Designing a minibinder against LolB

The target is the outer-membrane lipoprotein LolB from Chromohalobacter salexigens.

Target sequence: CASQAPSPDQSRDRGDWEAQIERLQTLDAWSLAGKVGLRTNEGSESANIDWQQRPDTYRILISGPFGAGRTLLTGRPGAVTLTNGEGRFEAETPEALMEQQLGWSLPISALDYWVRGLPAPEGGERIEHDEQGFPQQLRQFGWTIEYRDWTRADTLWMPRRLVMTYGELRATLVANQWQLLSDT

Starting binder: HKSLEEMFQEFMDRMPEMIKELLRERRELRRKGKGGKKMKELNNKLYIAIIIVIIMAMFVISMAQNN

Predicted starting complex, target first:
Amino acid sequence: CASQAPSPDQSRDRGDWEAQIERLQTLDAWSLAGKVGLRTNEGSESANIDWQQRPDTYRILISGPFGAGRTLLTGRPGAVTLTNGEGRFEAETPEALMEQQLGWSLPISALDYWVRGLPAPEGGERIEHDEQGFPQQLRQFGWTIEYRDWTRADTLWMPRRLVMTYGELRATLVANQWQLLSDT
Amino acid sequence: HKSLEEMFQEFMDRMPEMIKELLRERRELRRKGKGGKKMKELNNKLYIAIIIVIIMAMFVISMAQNN
Repeated sequence: CASQAPSPDQSRDRGDWEAQIERLQTLDAWSLAGKVGLRTNEGSESANIDWQQRPDTYRILISGPFGAGRTLLTGRPGAVTLTNGEGRFEAETPEALMEQQLGWSLPISALDYWVRGLPAPEGGERIEHDEQGFPQQLRQFGWTIEYRDWTRADTLWMPRRLVMTYGELRATLVANQWQLLSDT
Repeated sequence: HKSLEEMFQEFMDRMPEMIKELLRERRELRRKGKGGKKMKELNNKLYIAIIIVIIMAMFVISMAQNN
């Protein structure tokens, strides 16, 4: 008996993770649509996200309900542009843009080091896996990344719900739709 | 002299405090019933903060996957 449509949450088999790792590592073009949020003990904020990633560039659109309050970030090597209702702003890195827009200083020399291929820090990434062998929790650089759910995108399993914690800051990403564009 | 890793960690430690201040400031404006340009500015700053936090977190994920 043939099924026309499998359930939305396809069962992940043990080994599916290992079979897809190399393809994930070479995936350099994709898009993601969903919701993002920040939460602290002082309050929270959430928004819709549309993220288009290409090998050298990216475009991230954050917007509130019904498209209110659009913030568009585009980046390429050495140049980041932010566009919102107040204007268009440029910086060399996202961290420099944060200082420019939020008034907080970032030591660029430290980030230049890390973005230029500081060898995968030997400082203790820890990956815990679920019963199917998929990542469940990753700890690195003071972040804790929880993979709360997985979804099938084309032939790959991609994260559906991520909870990312740094101290009391909690960031949440819910991917409602993935589009995988590269196939190497 | 602090190592580059220590400088990065200090930056990351400051980011939650800055976001908390933005959220606190917005909450106070809402309590006073004020909107307009100041509220819009705070919301824009919060959206910028969301983008940057997501980028930083995804950078960490990308480095782990490449190992």

All structures and binding outcomes described here are computed predictions, not measurements.

1. We begin with tyrosine in place of the binder's Phe8 and arginine in place of Gln9. Predicted affinity rises, and both are kept. Phe8 lies against target Trp114, whereas tyrosine meets Phe141 and hydrogen-bonds to Trp143. Arg9 trades a hydrogen bond to target Phe141's backbone for packing against that residue. Either replacement could be responsible.

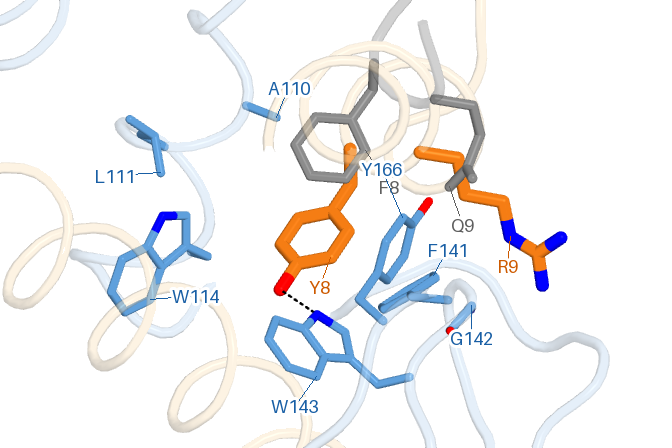
Tyrosine replacing Phe8 and arginine replacing Gln9, with old side chains gray, new ones orange, and target residues including Trp114, Phe141 and Trp143 blue. Here and below, any dashes link polar atoms that lie close in one sampled model; the text counts only contacts that most of the models share.

2. Glutamine in place of Tyr47, with isoleucine in place of Ala57, is computed to be unfavorable. Gln47 gains hydrogen bonds to target Gly69 and Thr71 but gives up the ring's broader packing. Ile57 meets the same target residues as alanine, Trp143 and Met164, so its bulk may simply crowd them.

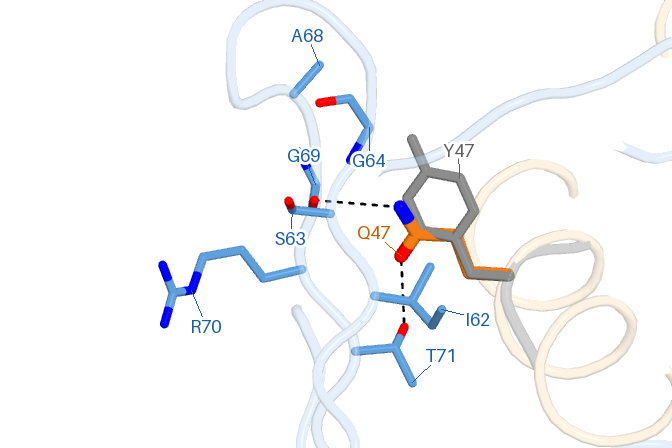
Glutamine replacing Tyr47, near target Ile62, Gly69 and Thr71.

3. Next come tryptophan in place of Tyr8, methionine in place of Ile19 and glutamine in place of Lys40. This design is predicted to bind more weakly. Trp8 reaches target Ala110 and Trp114 but leaves Trp143. Met19 keeps the same partners and position 40 has no lasting contact, so tryptophan is a plausible but unproven cause.

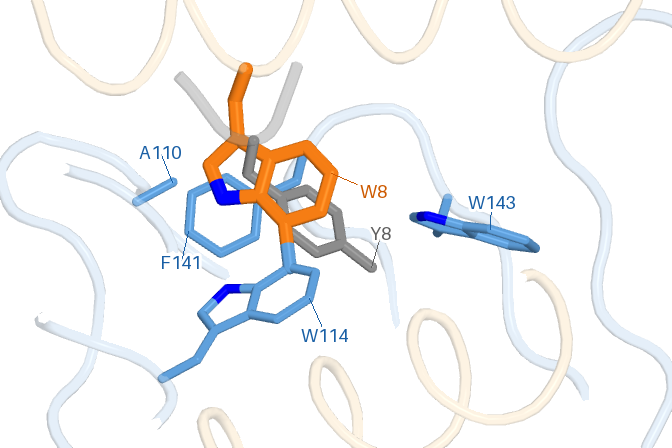
Tryptophan replacing Tyr8, near target Ala110, Trp114, Phe141 and Trp143.

4. Lysine in place of Gly35, with tyrosine in place of Phe59, is expected to enhance affinity, and both carry forward. The more polar ring shifts from target Trp114 and Phe141 to Tyr113 and Leu118. Lys35 sits in a loop without a regular target partner, so any contribution is probably indirect.

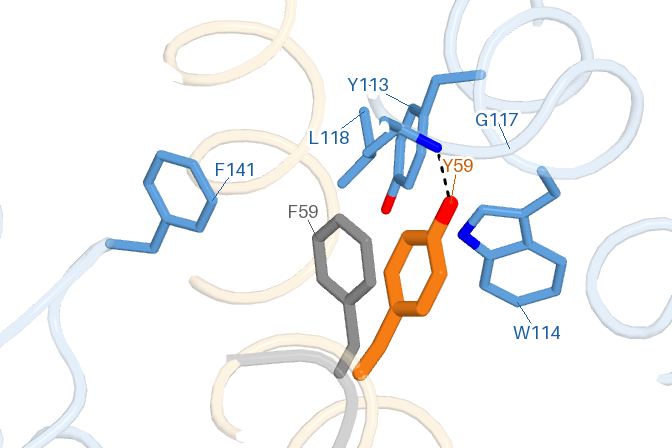
Tyrosine replacing Phe59, near target Tyr113, Trp114, Leu118 and Phe141.

5. With valine in place of Met12 and glutamate in place of Met63, predicted affinity falls. The shorter valine keeps target Tyr166 but loses Trp143. Met63 rests on target Pro121 and Phe141, while charged glutamate only grazes its surroundings. Both replacements may remove useful hydrophobic contact.

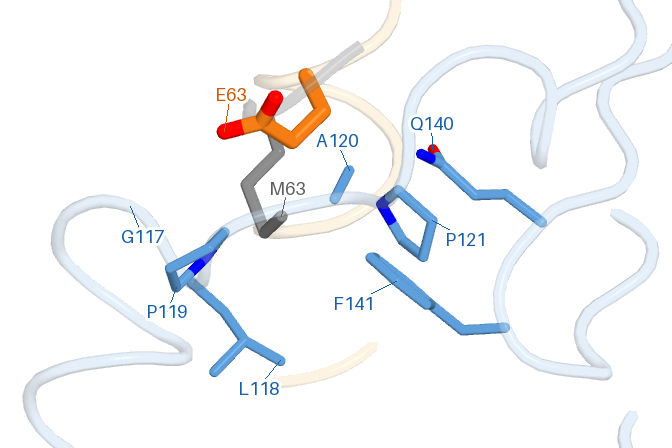
Glutamate replacing Met63, near target Pro121, Gln140 and Phe141.

6. Alanine in place of Ile61 is predicted to improve binding slightly and is kept. Packing against target Ile145 gives way to a hydrogen bond from the binder's backbone to target Tyr147. The smaller residue may let the second helix settle differently, since binder Met58 now reaches target Leu162.

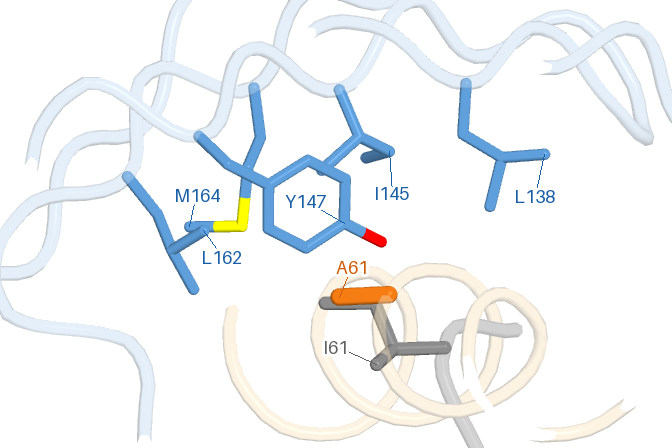
Alanine replacing Ile61, near target Ile145, Tyr147 and Leu162.

7. Glutamine in place of Asn43, with isoleucine in place of Ala61, is expected to reduce affinity. Unlike asparagine, the longer Gln43 hydrogen-bonds to target Glu45. Ile61 regains target Ile145 and loses the bond to Tyr147. Reversing the previous trial may account for part of the decline.

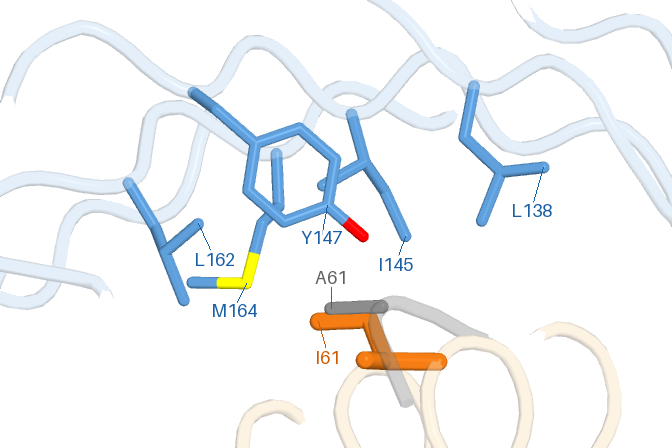
Isoleucine replacing Ala61, near target Ile145 and Tyr147.

8. Now we take phenylalanine in place of Tyr8, again with isoleucine in place of Ala61. The pair is predicted to impair binding. Phe8 keeps tyrosine's aromatic neighbors but has no hydroxyl to bond with target Trp143, and position 61 again exchanges target Tyr147 for Ile145. Their effects cannot be separated.

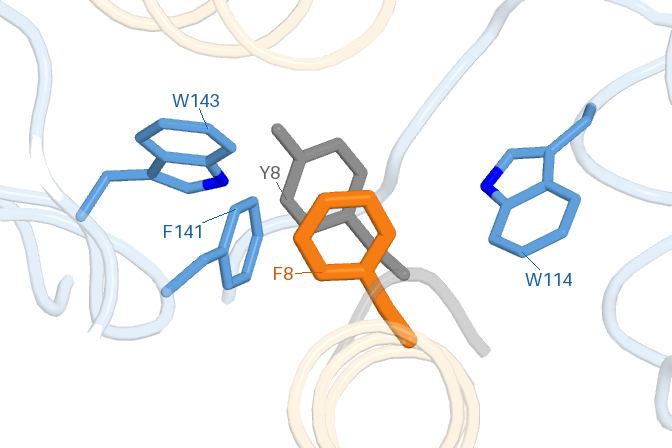
Phenylalanine replacing Tyr8, near target Trp114, Phe141 and Trp143.

9. Serine in place of Glu41, with methionine in place of Lys45, is computed to be slightly unfavorable. Serine turns a like-charge encounter with target Glu86 into a hydrogen bond, and Met45 retains target Leu102. These local contacts do not explain the result, though elsewhere binder Tyr8 loses target Trp143.

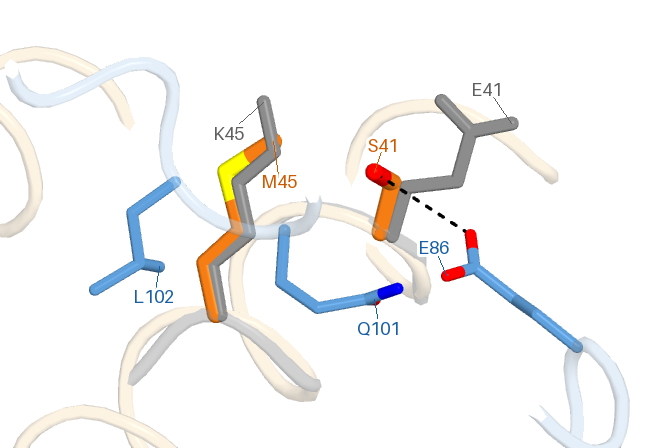
Serine replacing Glu41 and methionine replacing Lys45, near target Glu86 and Leu102.

10. With isoleucine in place of Met56 and leucine in place of Ala61, the design is predicted to bind more weakly. Ile56 adds target Trp143 to its contact with Trp114, and Leu61 trades the backbone hydrogen bond for packing against target Ile145, Tyr147 and Leu162. Binder Tyr8 meanwhile loses both tryptophans, suggesting that one helix gains at the other's expense.

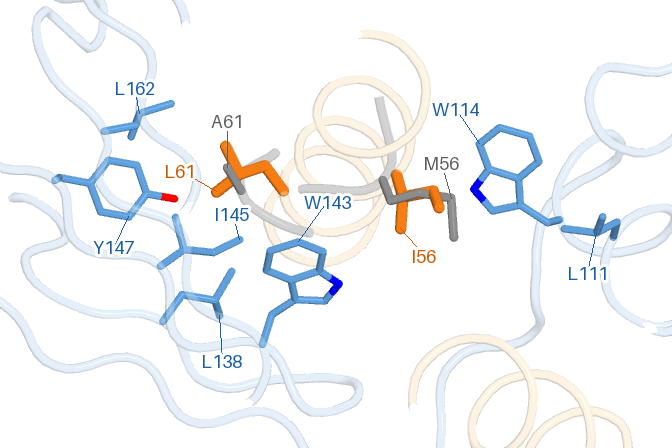
Isoleucine replacing Met56 and leucine replacing Ala61, near target Trp114, Trp143 and Tyr147.

11. Tyrosine in place of Met7 is expected to reduce affinity. Methionine only brushes the target, while the ring lies against target Pro107 and Ala110 and hydrogen-bonds to Ser109. However, binder Ile19, Ile48 and Ile55 each lose a hydrophobic contact, so accommodating the ring may shift the whole binder.

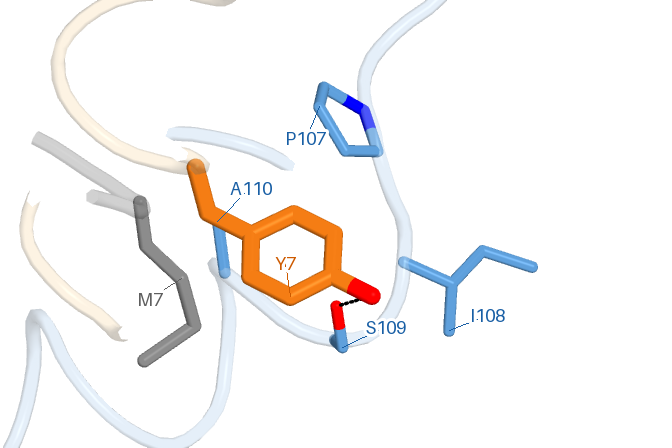
Tyrosine replacing Met7, near target Pro107, Ser109 and Ala110.

12. Glutamine in place of both Tyr47 and Asn66 leaves predicted affinity about the same, and neither is kept. Gln47 again exchanges packing for hydrogen bonds, and Gln66 lets go of target Pro121. Glutamine thus seems tolerable at 47, which hints that Ile57 is the liability in trial 2.

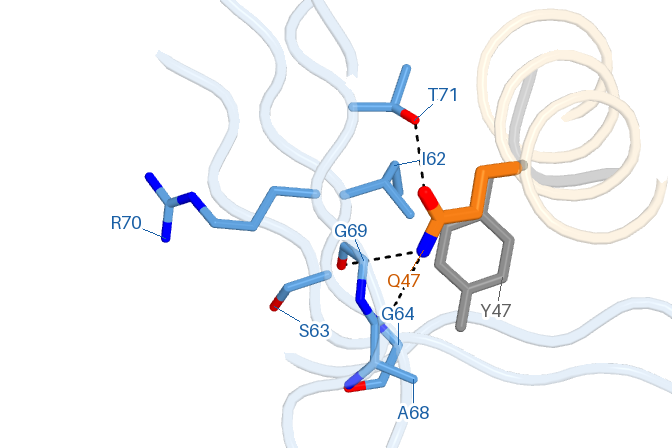
Glutamine replacing Tyr47, near target Ala68, Gly69 and Thr71.

13. This trial combines lysine in place of Glu41, isoleucine in place of Ala61 and tryptophan in place of Met63. Predicted affinity falls slightly. Lys41 offers target Glu86 an opposite charge, Ile61 returns to target Ile145, and the larger Trp63 adds target Val115. Losses elsewhere, including binder Glu5's contact with target Phe141, may offset these gains.

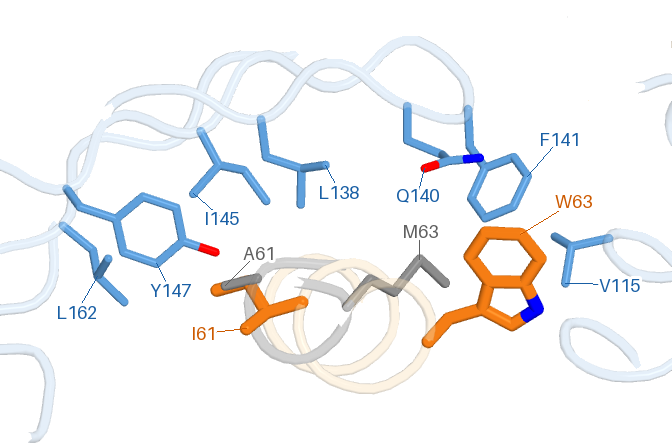
Tryptophan replacing Met63 and isoleucine replacing Ala61, near target Val115, Phe141 and Ile145.

14. This trial combines leucine in place of Pro16, glutamine in place of Asn43 and isoleucine in place of Ala61. It is predicted to bind more tightly and becomes the best design so far. Gln43 and Ile61 meet target Glu45 and Ile145 as in trial 7, which differs only at position 16, so leucine makes the difference. Like proline, it touches target Leu169. The likely benefit is a steadier first helix, because proline lacks the backbone hydrogen that helical bonding needs.

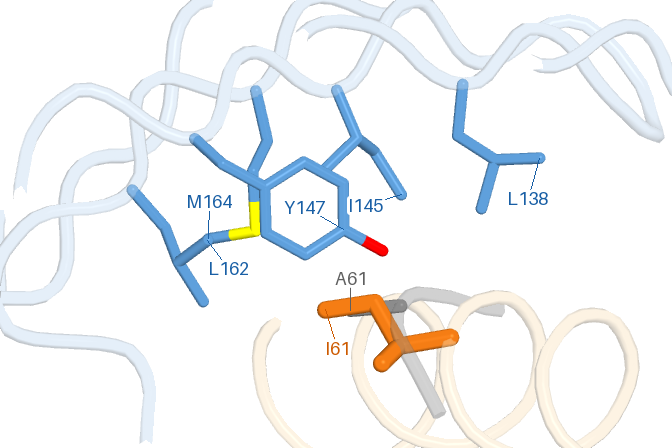
Isoleucine replacing Ala61, near target Leu138, Ile145 and Tyr147.

15. Methionine in place of Tyr8 is computed to be roughly neutral, and tyrosine stays. Methionine keeps target Phe141 and swaps Trp143 for Trp114. Flexible hydrophobic packing can apparently stand in for the ring and its hydrogen bond here.

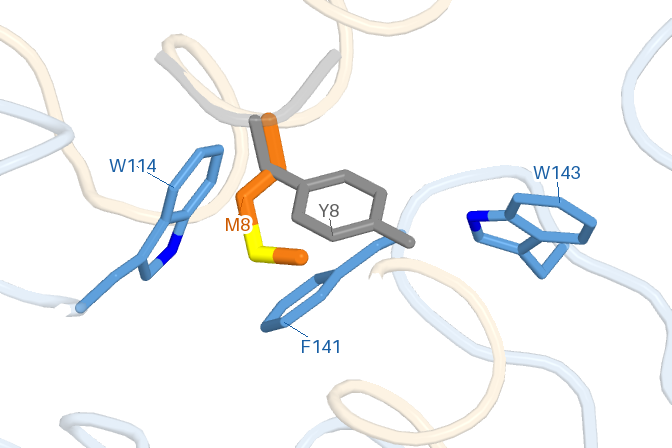
Methionine replacing Tyr8, near target Trp114, Phe141 and Trp143.

16. With phenylalanine in place of Arg14 and methionine in place of Ile50, predicted affinity is essentially unchanged, and neither is adopted. Phe14 keeps target Trp104 and adds Leu106, while Met50 extends isoleucine's contacts to target Gly37, Ser46 and Ala47. The wider contact brings no evident benefit.

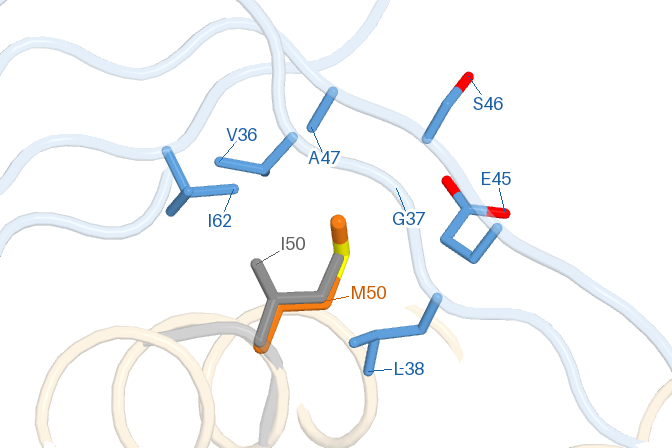
Methionine replacing Ile50, near target Val36, Leu38 and Glu45.

The best design overall comes from trial 14 and is predicted to bind far more tightly than the start. It carries Tyr8, Arg9, Leu16, Lys35, Gln43 and Tyr59, with position 61 back at isoleucine.

Final binder: HKSLEEMYREFMDRMLEMIKELLRERRELRRKGKKGKKMKELQNKLYIAIIIVIIMAMYVISMAQNN

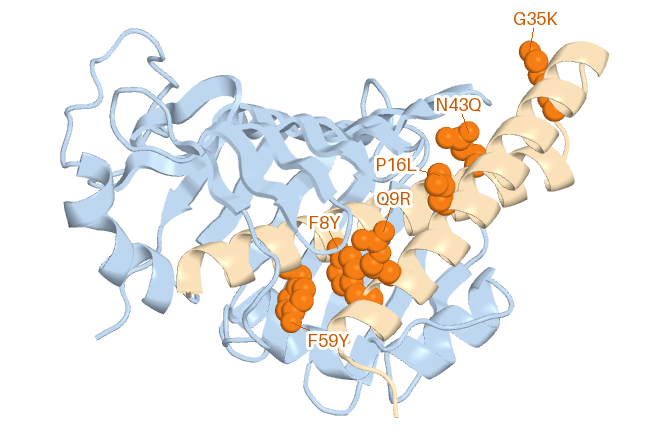
The final complex, with the target pale blue, the binder pale orange and side chains that differ from the start as orange spheres.

So what does LolB want from a binder? The predictions favor two helices with hydrophobic faces and polar edges. On the first, tyrosine or methionine at 8 and methionine at 12 cover the target's aromatic patch around Phe141 and Trp143, and leucine is preferred to proline at 16. Binder Lys20, Arg24, Arg26 and Arg27, never varied, form salt bridges with the target's Glu42, Glu45 and Glu168.

On the second helix, isoleucines at 48, 50, 51, 54 and 55 cover hydrophobic residues, mostly on the target's strands. Position 47 appears to accept tyrosine or glutamine. Alanine has a slight edge at 61 when tested alone, although the final design has isoleucine. Arg9, Lys35, Gln43 and Tyr59 arrive only alongside other replacements, so their individual worth is uncertain.

The predictions disfavor tyrosine at 7 and, less certainly, tryptophan at 8, a shorter residue at 12, bulk at 57 and negative charge at 63. Above all, they caution against gaining a local contact at the cost of packing elsewhere.